The target is a bacterial FHA domain-containing protein.

Target sequence: MVKLVLSFQGVLVREYALDRPVLTIGRHQENDIVIDHMGVSGTHARVAVDGQSVILTDLRSTNGTYVNGHRVTEAELRPNDWISIGKHILTFKAGAR

Starting binder sequence: NKSSYSSEEDRRIAEEFSNLLADFLIGESDLSPEEVKREAERLIKRVSSGNPELRKRLENELDFFARFMAEDQ

Predicted structure:
């Protein structure tokens, strides 16, 4: 089971199961993962599940998408990678709970 | 087989480092940001001398983490 854990300032906000081939991330409510906060683009990034691979893609966001402190356009996620979008963090968790 | 031994310890260090930061970021750690930084620094010091690339990557990640946590205050 794979999920993204949304947090703000070290506090859990919500967990999102990656149970679809693609989930979008952004400020607008039509996103699968909504981060309604300044500094997050309306449609900021997406996560695609391709077999055993989980691929994060920045969708030309204004402030960028970072994985483990490095700005990315596209990255394959590994367990415990932390994604920063604006002031929020999405942490990738995989494996049995 | 010294090469295999060194690689395994560095792998465990990298895993422990990732768990340390991830647990804090998702609210499952009792540590303060300062305690996380100190523990992370201890892990970085244990990286073998033959693996400067891993040491540099962990140092860069920790620097970003520390600035990220400080800038939100």
């Amino acid at each position: 089971m794979v999920k993204l854990v949304l947090s703000f300032q070290g506090v859990l906000v919500r967990e999102y199961a990656l149970d679809r081939p693609v989930l979008t991330i952004g400020r607008h409510q039509e996103n699968d993962i909504v981060i309604d906060h300044m500094g997050v683009s309306g449609t900021h990034a997406r996560v695609a599940v391709d077999g055993q691979s989980v691929i994060l893609t920045d969708l030309r966001s204004t402030n960028g998408t970072y994985v483990n402190g490095h700005r990315v356009t596209e990255a394959e996620l590994r367990p415990n990678d932390w994604i920063s979008i604006g002031k929020h963090i999405l942490t990738f968790k995989a494996g049995a709970r | 087989n010294k090469s295999s031994y060194s690689s395994e310890e560095d792998r465990r260090i990298a895993e422990e480092f990732s768990n340390l930061l991830a647990d804090f970021l998702i609210g499952e750690s009792d540590l303060s940001p300062e305690e996380v930084k100190r523990e992370a620094e201890r892990l970085i010091k244990r990286v073998s001398s033959g693996n400067p690339e891993l040491r540099k990557r962990l140092e860069n990640e920790l620097d970003f983490f520390a600035r990220f946590m400080a800038e939100d205050q």

Every structure and binding outcome here comes from computation, not experiment.

In the binder's first helix, Phe24 grazes the target's Gly10, Leu25 rests on target Trp82 and Ile89 while its backbone hydrogen-bonds to Ser7, and Ile26 lies against target Val5 and Thr91. Is Phe24Ser/Leu25Thr/Ile26Tyr predicted to be beneficial, detrimental or neutral?

Result: Highly detrimental, and the starting design remains the running best. The variant cannot be placed reliably on the target. Losing hydrophobic surface probably hurts, though no single change can be blamed.

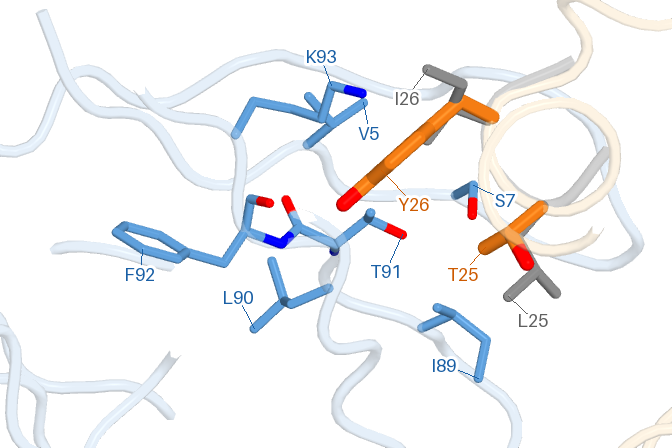
Ile26Tyr and Leu25Thr overlaid on the earlier pose near target Val5, Ser7, Ile89 and Thr91, with old side chains gray, new ones orange and target residues blue. Throughout, dashed lines are the polar contacts of just the one model drawn; the text follows the consensus of the predictions, so the two can differ.

Binder Ala22 sits against the target's Asn80, Phe24 skims Gly10, and Phe64, in the third helix, covers target Tyr66, Gly69 and Trp82. True or false: Ala22Ile/Phe24Val/Phe64Val is predicted to bind less tightly than the running best.

Result: True, far less tightly. No dependable binding arrangement emerges. Isoleucine may crowd Asn80, or valine may be too short to replace the ring at 64.

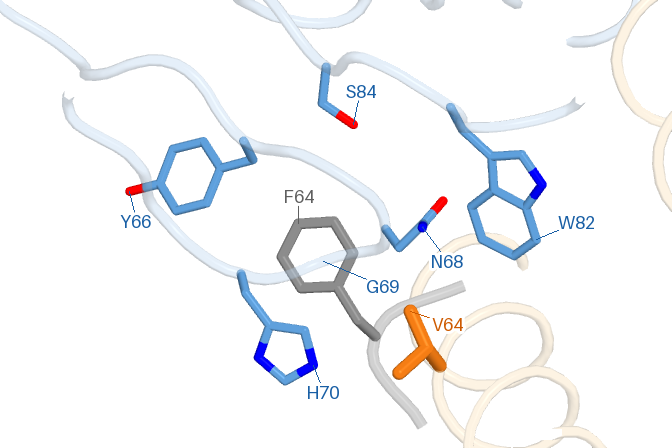
Phe64Val near target Tyr66, Gly69 and Trp82.

Ala14, in the binder's first helix, makes no lasting contact with the target. How does predicted binding shift, if at all, with Ala14Tyr?

Result: It hardly shifts, and the change is not kept. The tyrosine just reaches the target's Asn68 and Asp81, apparently too lightly to add anything.

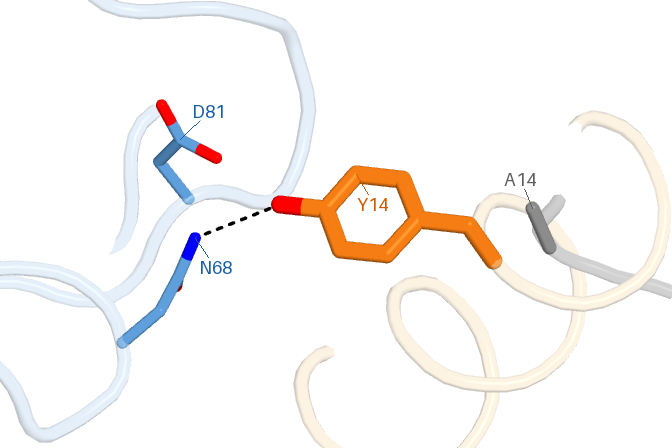
Ala14Tyr beside target Asn68 and Asp81.

Binder Phe24 only brushes the target's Gly10. So if I introduce Phe24Tyr, does predicted binding go down?

Result: No, it holds about steady, and phenylalanine stays. Tyrosine makes the same glancing contact, and its added hydroxyl seems to find no partner.

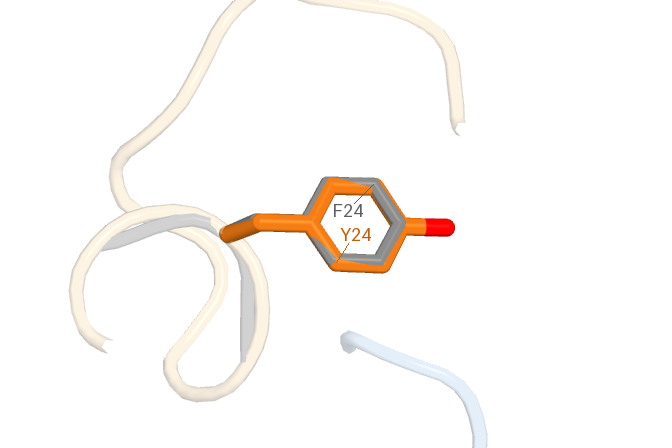
Phe24Tyr, with no target residue close enough to draw.

Glu61, in the binder's third helix, lies against the target's Asn68 and Trp82 and hydrogen-bonds to the latter. Which label fits the prediction for Glu61Tyr: beneficial, detrimental or neutral?

Result: Strongly detrimental. The modelled complex becomes unreliable. Glutamate can accept a hydrogen bond from tryptophan's ring NH, and a bulky, rigid tyrosine probably cannot reproduce that geometry.

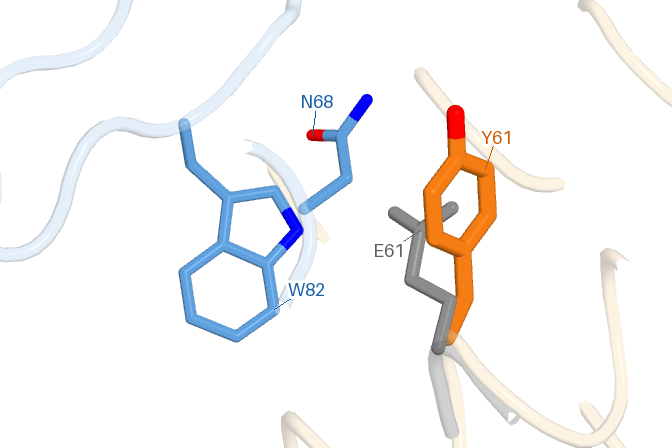
Glu61Tyr superimposed on the earlier pose beside target Asn68 and Trp82.

Asn19, in the binder's first helix, hydrogen-bonds to the target's Asn80. True or false: Asn19Val is predicted to bind less tightly than the running best.

Result: False; it is predicted to bind more tightly and becomes the running best. Valine gives up the hydrogen bond and only grazes Asn80. The contacts do not explain the gain, but that bond appears dispensable.

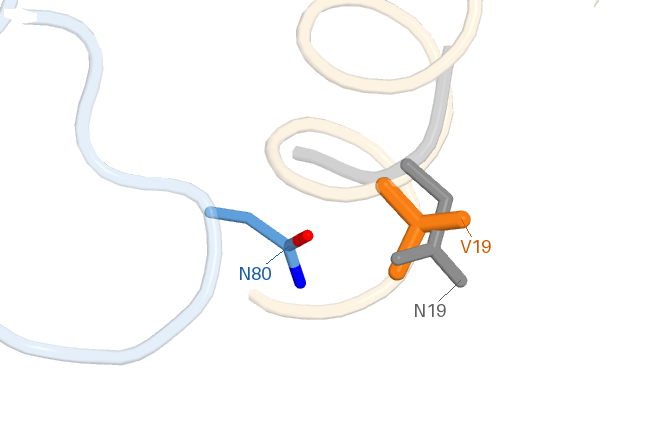
Asn19Val next to target Asn80.

The binder's Asn1 is clear of the target, Asn60 in the third helix skims target His70, and Glu71 in the tail skims target Lys87. Can you tell me how predicted binding shifts with Asn1Ser/Asn60Ala/Glu71Leu?

Result: It shifts upward, and all three changes join the running best. The new residues touch the target as little as the old ones, but binder Leu21 gains contact with target Trp82. Alanine may steady the helix, though no change can be credited individually.

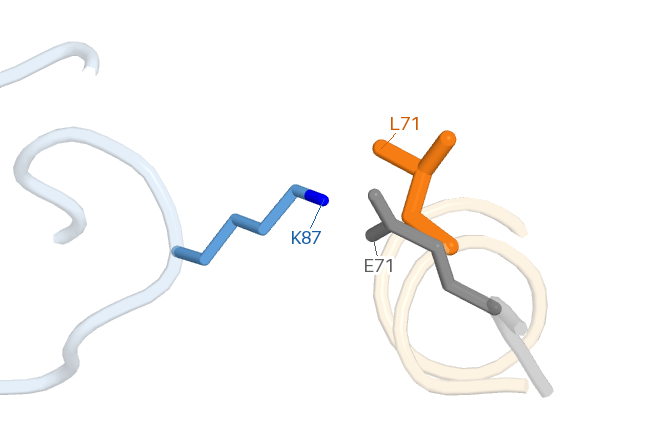
Glu71Leu near target Lys87.

Binder Ala22 meets the target's Asn80, Glu61 meets Asn68 and hydrogen-bonds to Trp82, and Phe64 covers Tyr66, Gly69 and Trp82. If I introduce Ala22Thr/Glu61Val/Phe64Met, does predicted binding go down?

Result: Yes, it drops steeply, leaving no trustworthy pose. Valine cannot make glutamate's hydrogen bond and methionine lacks a flat ring, so the variant probably weakens the hold on Trp82 in more than one way.

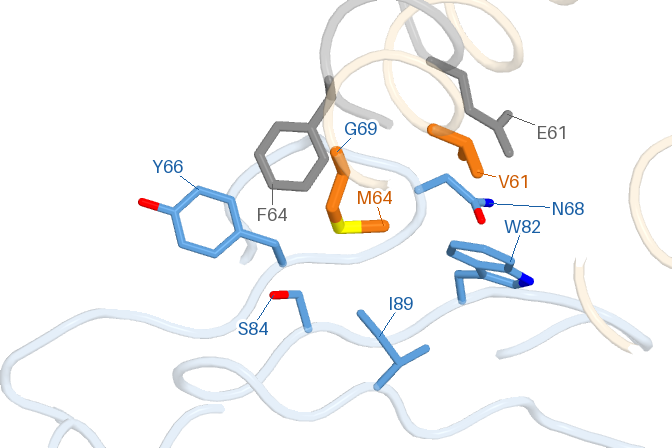
Phe64Met and Glu61Val near target Tyr66, Asn68, Gly69 and Trp82.

Binder Glu61 leans on the target's Asn68 and Trp82, with a hydrogen bond to the tryptophan. Would you expect Glu61Phe to be beneficial, detrimental or neutral?

Result: Severely detrimental in the prediction, with no credible placement on the target. As with tyrosine, an aromatic ring seems a poor substitute for a flexible hydrogen-bond acceptor, even beside another aromatic residue.

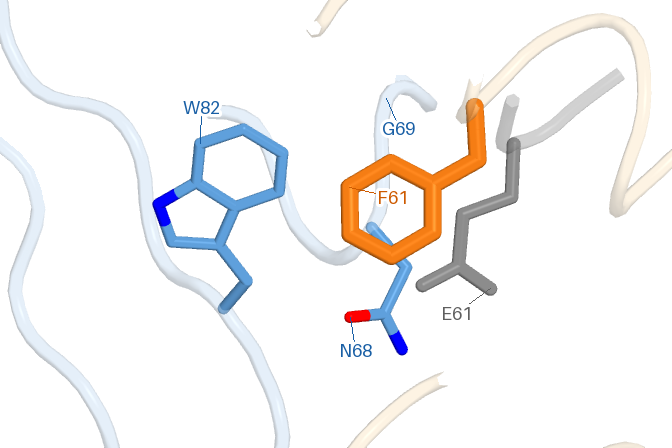
Glu61Phe beside target Asn68, Gly69 and Trp82.

Phe68, late in the binder's third helix, presses against the target's Lys87 and Ile89. True or false: Phe68Ile is predicted to bind less tightly than the running best.

Result: False; predicted binding tightens, and this becomes the running best. Isoleucine only brushes target Ser84, Gly86 and Ile89, and binder Gly27 loses its backbone hydrogen bond to target Gly10. However, binder Phe24 now settles against Gly10, Ile26 reaches Lys93 and Phe64 reaches Ser84. The smaller side chain may let both helices seat better.

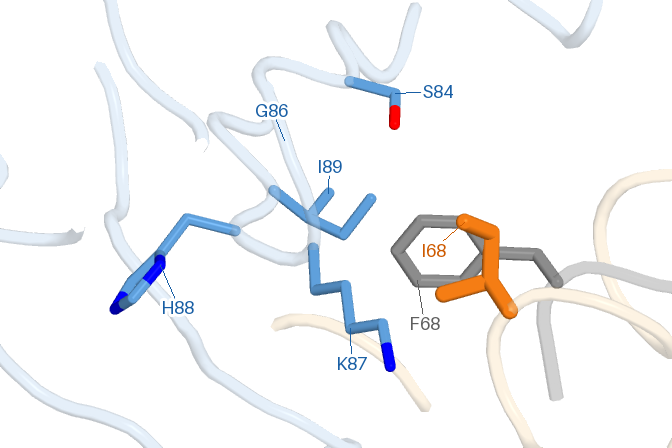
Phe68Ile near target Ser84, Gly86, Lys87 and Ile89.

Binder Leu21, Leu25 and Phe64 all touch the target's Trp82. Leu25 also meets target Ile89 and bonds to Ser7 through its backbone, while Phe64 also meets Tyr66, Gly69 and Ser84. How does predicted binding shift with Leu21Phe/Leu25Arg/Phe64Pro?

Result: It shifts sharply downward, and no convincing complex forms. Extra bulk at 21, a charge in the hydrophobic patch at 25 and a helix-breaking proline at 64 are all plausible causes.

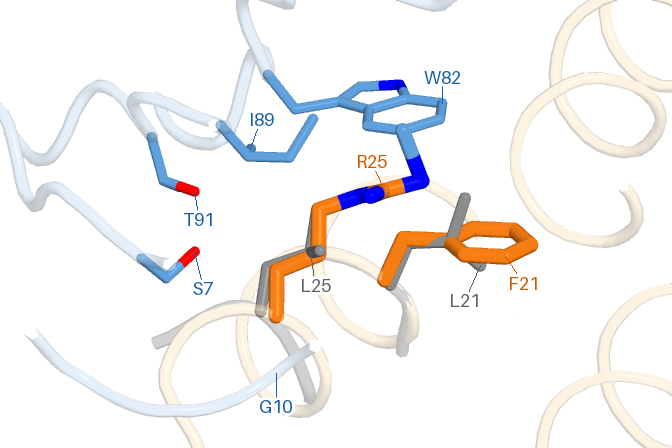
Leu25Arg and Leu21Phe near target Ser7, Trp82 and Ile89.

Ser18, in the binder's first helix, grazes the target's Pro79 and Asn80, Phe65 rests on Trp82, and Ile68 skims Ser84, Gly86 and Ile89. So with Ser18Gln/Phe65Val/Ile68His, does predicted binding go down?

Result: Yes, by a lot, despite new polar contacts. Gln18 hydrogen-bonds to target Asn68 and the Asn80 backbone, His68 bonds to the Lys87 backbone, and Val65 still touches Trp82. Binder Asp23 forms a salt bridge with target Lys93, and Gly27 regains its bond to Gly10. But binder Leu21, Phe24 and Ile26 lose their packing against Trp82, Gly10 and Lys93, respectively, which may matter more.

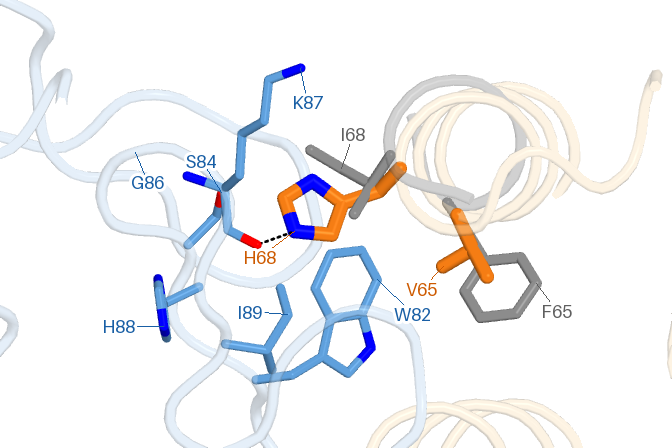
Ile68His and Phe65Val near target Trp82, Lys87 and Ile89.

Arg57, in the binder's third helix, has no persistent partner on the target. Is the predicted effect of Arg57Tyr beneficial, detrimental or neutral?

Result: Detrimental, so arginine stays. Tyrosine lies against the target's His70 and hydrogen-bonds to it through its own backbone. These added contacts leave the decline unexplained.

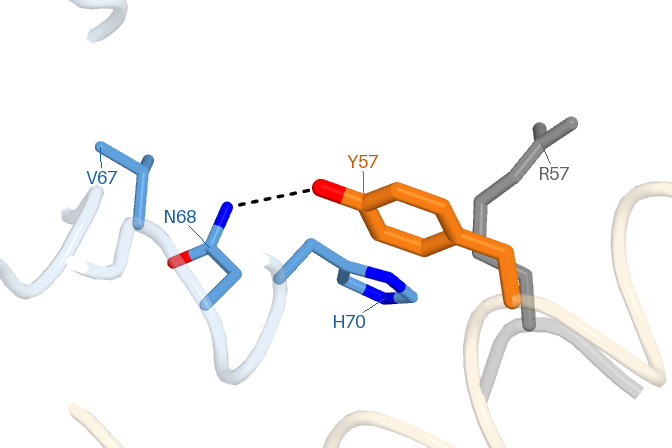
Arg57Tyr near target Val67, Asn68 and His70.

Binder Ala14 still makes no regular contact with the target. True or false: Ala14Tyr is predicted to bind less tightly than the present running best.

Result: True, far less tightly. The tyrosine grazes target Asn68, while binder Glu61 loses both its hydrogen bond and its packing with Trp82. The ring may disturb Glu61, which also lies beside Asn68. A change that is neutral in one design can be costly in a close relative.

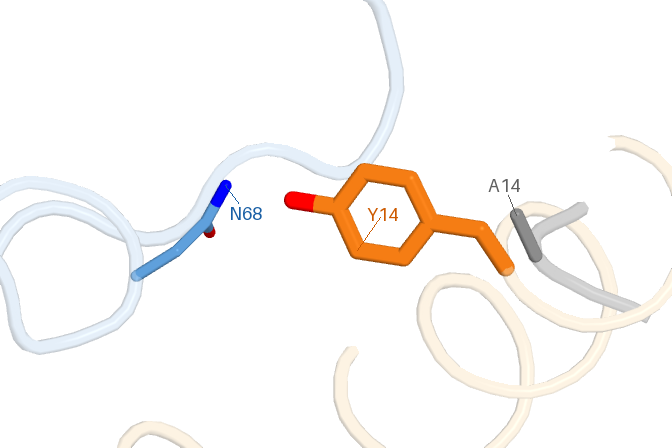
Ala14Tyr beside target Asn68.

Met69, at the end of the binder's third helix, lies against the target's Gln9. What shift in predicted binding, if any, comes with Met69Ala?

Result: A large shift downward. Alanine no longer reaches the target. Binder Asp72 moves against Gln9 and Gly27 bonds to Gly10 again, but Leu21, Phe24 and Ile26 lose their packing against target Trp82, Gly10 and Lys93. The long methionine probably helps hold the whole binder in position.

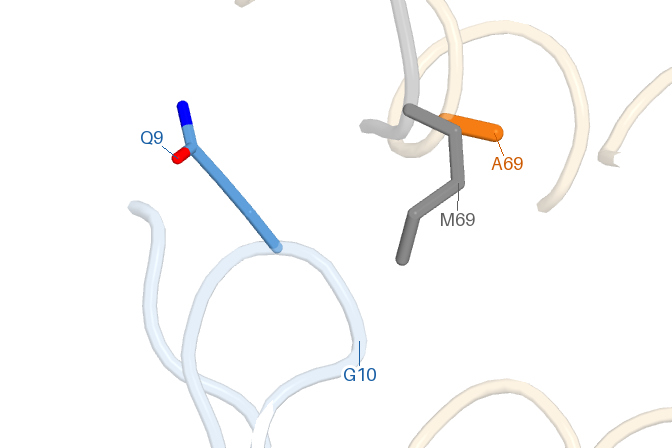
Met69Ala near target Gln9 and Gly10.

Asp30 sits in the loop after the binder's first helix, without a regular target contact. If I introduce Asp30Lys, does predicted binding drop?

Result: No, it stays roughly level, and the change is not carried forward. Lysine also stays clear of the target, which is probably why reversing the charge matters little.

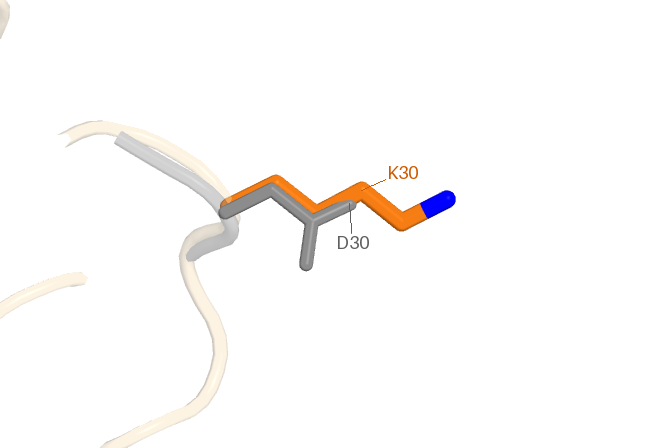
Asp30Lys, with no target residue near enough to show.

Binder Glu61 continues to touch the target's Asn68 and hydrogen-bond to Trp82. Choose a label for the predicted effect of Glu61Thr: beneficial, detrimental or neutral.

Result: Detrimental, though less so than tyrosine or phenylalanine. Threonine touches both target residues and hydrogen-bonds to the Asn68 backbone, and binder Ile68 gains contact with Trp82. The hydrogen bond to Trp82 is gone, however, suggesting that a small polar residue fits but cannot fully replace glutamate.

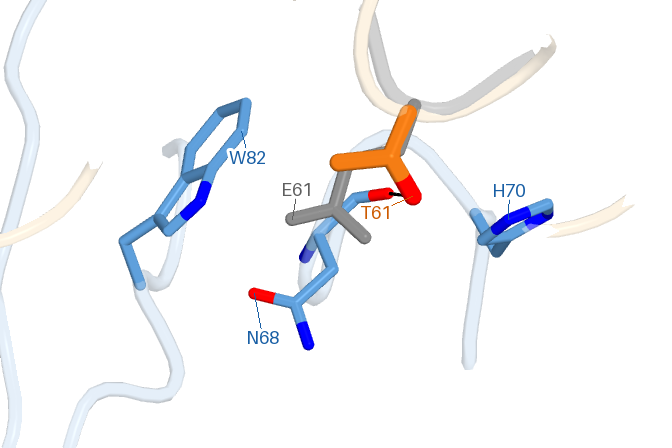
Glu61Thr near target Asn68, His70 and Trp82.

Binder Ala22 sits against the target's Asn80, Ile68 brushes Ser84, Gly86 and Ile89, and Met69 rests on Gln9. True or false: Ala22Thr/Ile68Lys/Met69Leu is predicted to bind less tightly than the running best.

Result: True, by a wide margin, and its position on the target is uncertain. Threonine may crowd Asn80, lysine may be repelled by the nearby target Lys87, or leucine may fit Gln9 poorly.

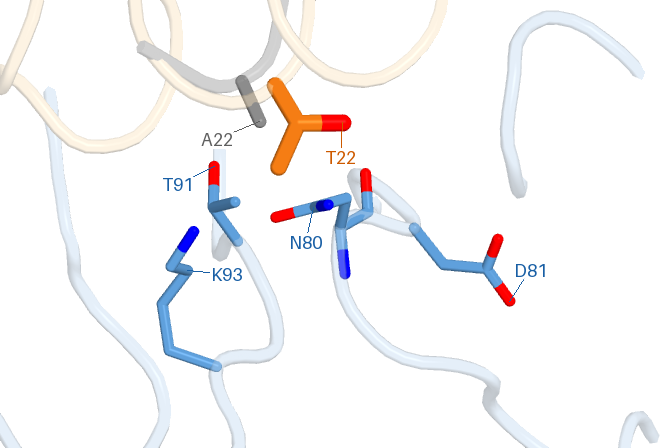
Ala22Thr laid over the earlier pose near target Asn80, Asp81, Thr91 and Lys93.

Binder Ala22 touches the target's Asn80, Glu61 touches Asn68 and hydrogen-bonds to Trp82, and Met69 touches Gln9. How does predicted binding shift, if at all, with Ala22Tyr/Glu61Trp/Met69Ser?

Result: It shifts far downward, with no reliable complex. The effects cannot be separated, but an aromatic residue at 61 and a short one at 69 have each been costly alone.

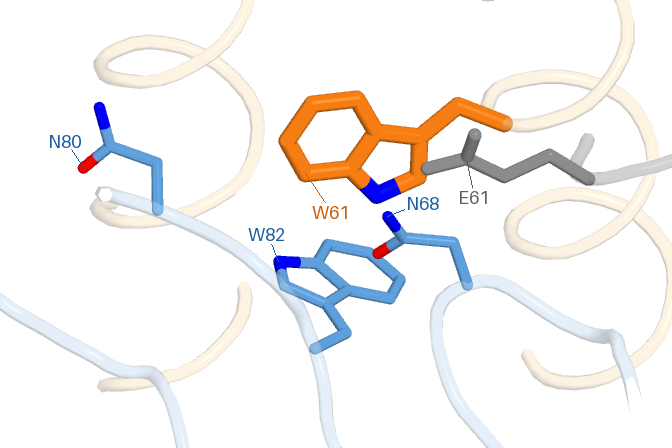
Glu61Trp near target Asn68, Asn80 and Trp82.

The overall best design carries Asn1Ser/Asn19Val/Asn60Ala/Phe68Ile/Glu71Leu. It is predicted to bind far better than the starting design, and its interface is modelled with confidence.

Final binder sequence: SKSSYSSEEDRRIAEEFSVLLADFLIGESDLSPEEVKREAERLIKRVSSGNPELRKRLEAELDFFARIMALDQ

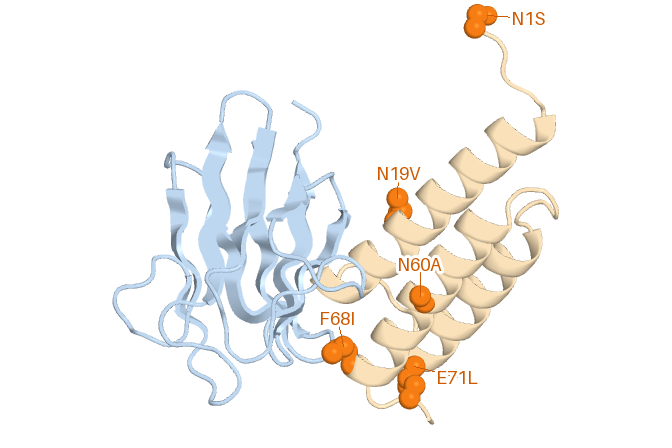
The whole final complex, with the target pale blue, the binder pale orange and side chains that differ from the start as orange spheres.

The predictions favor a binder that surrounds the target's Trp82 with hydrophobic side chains from two helices, here Leu21, Leu25, Phe64 and Phe65, plus a hydrogen bond from Glu61. Binder Leu25 and Ile26 extend that patch across target Ile89, Val5 and Thr91, while Phe24 rests on Gly10 and Ala22 fits against Asn80. Apart from Glu61 and Phe24, these residues are only ever changed in combinations, so their individual needs are less certain.

Single changes give the clearest guidance. The predictions favor glutamate at binder position 61, a long side chain such as methionine at 69 to reach target Gln9, isoleucine over phenylalanine at 68, and valine over asparagine at 19. They disfavor aromatic residues at 61, tyrosine at 57, and tyrosine at 14 in the improved design. Above all, they favor preserving the fit around Trp82, since extra polar contacts elsewhere do not make up for disturbing it.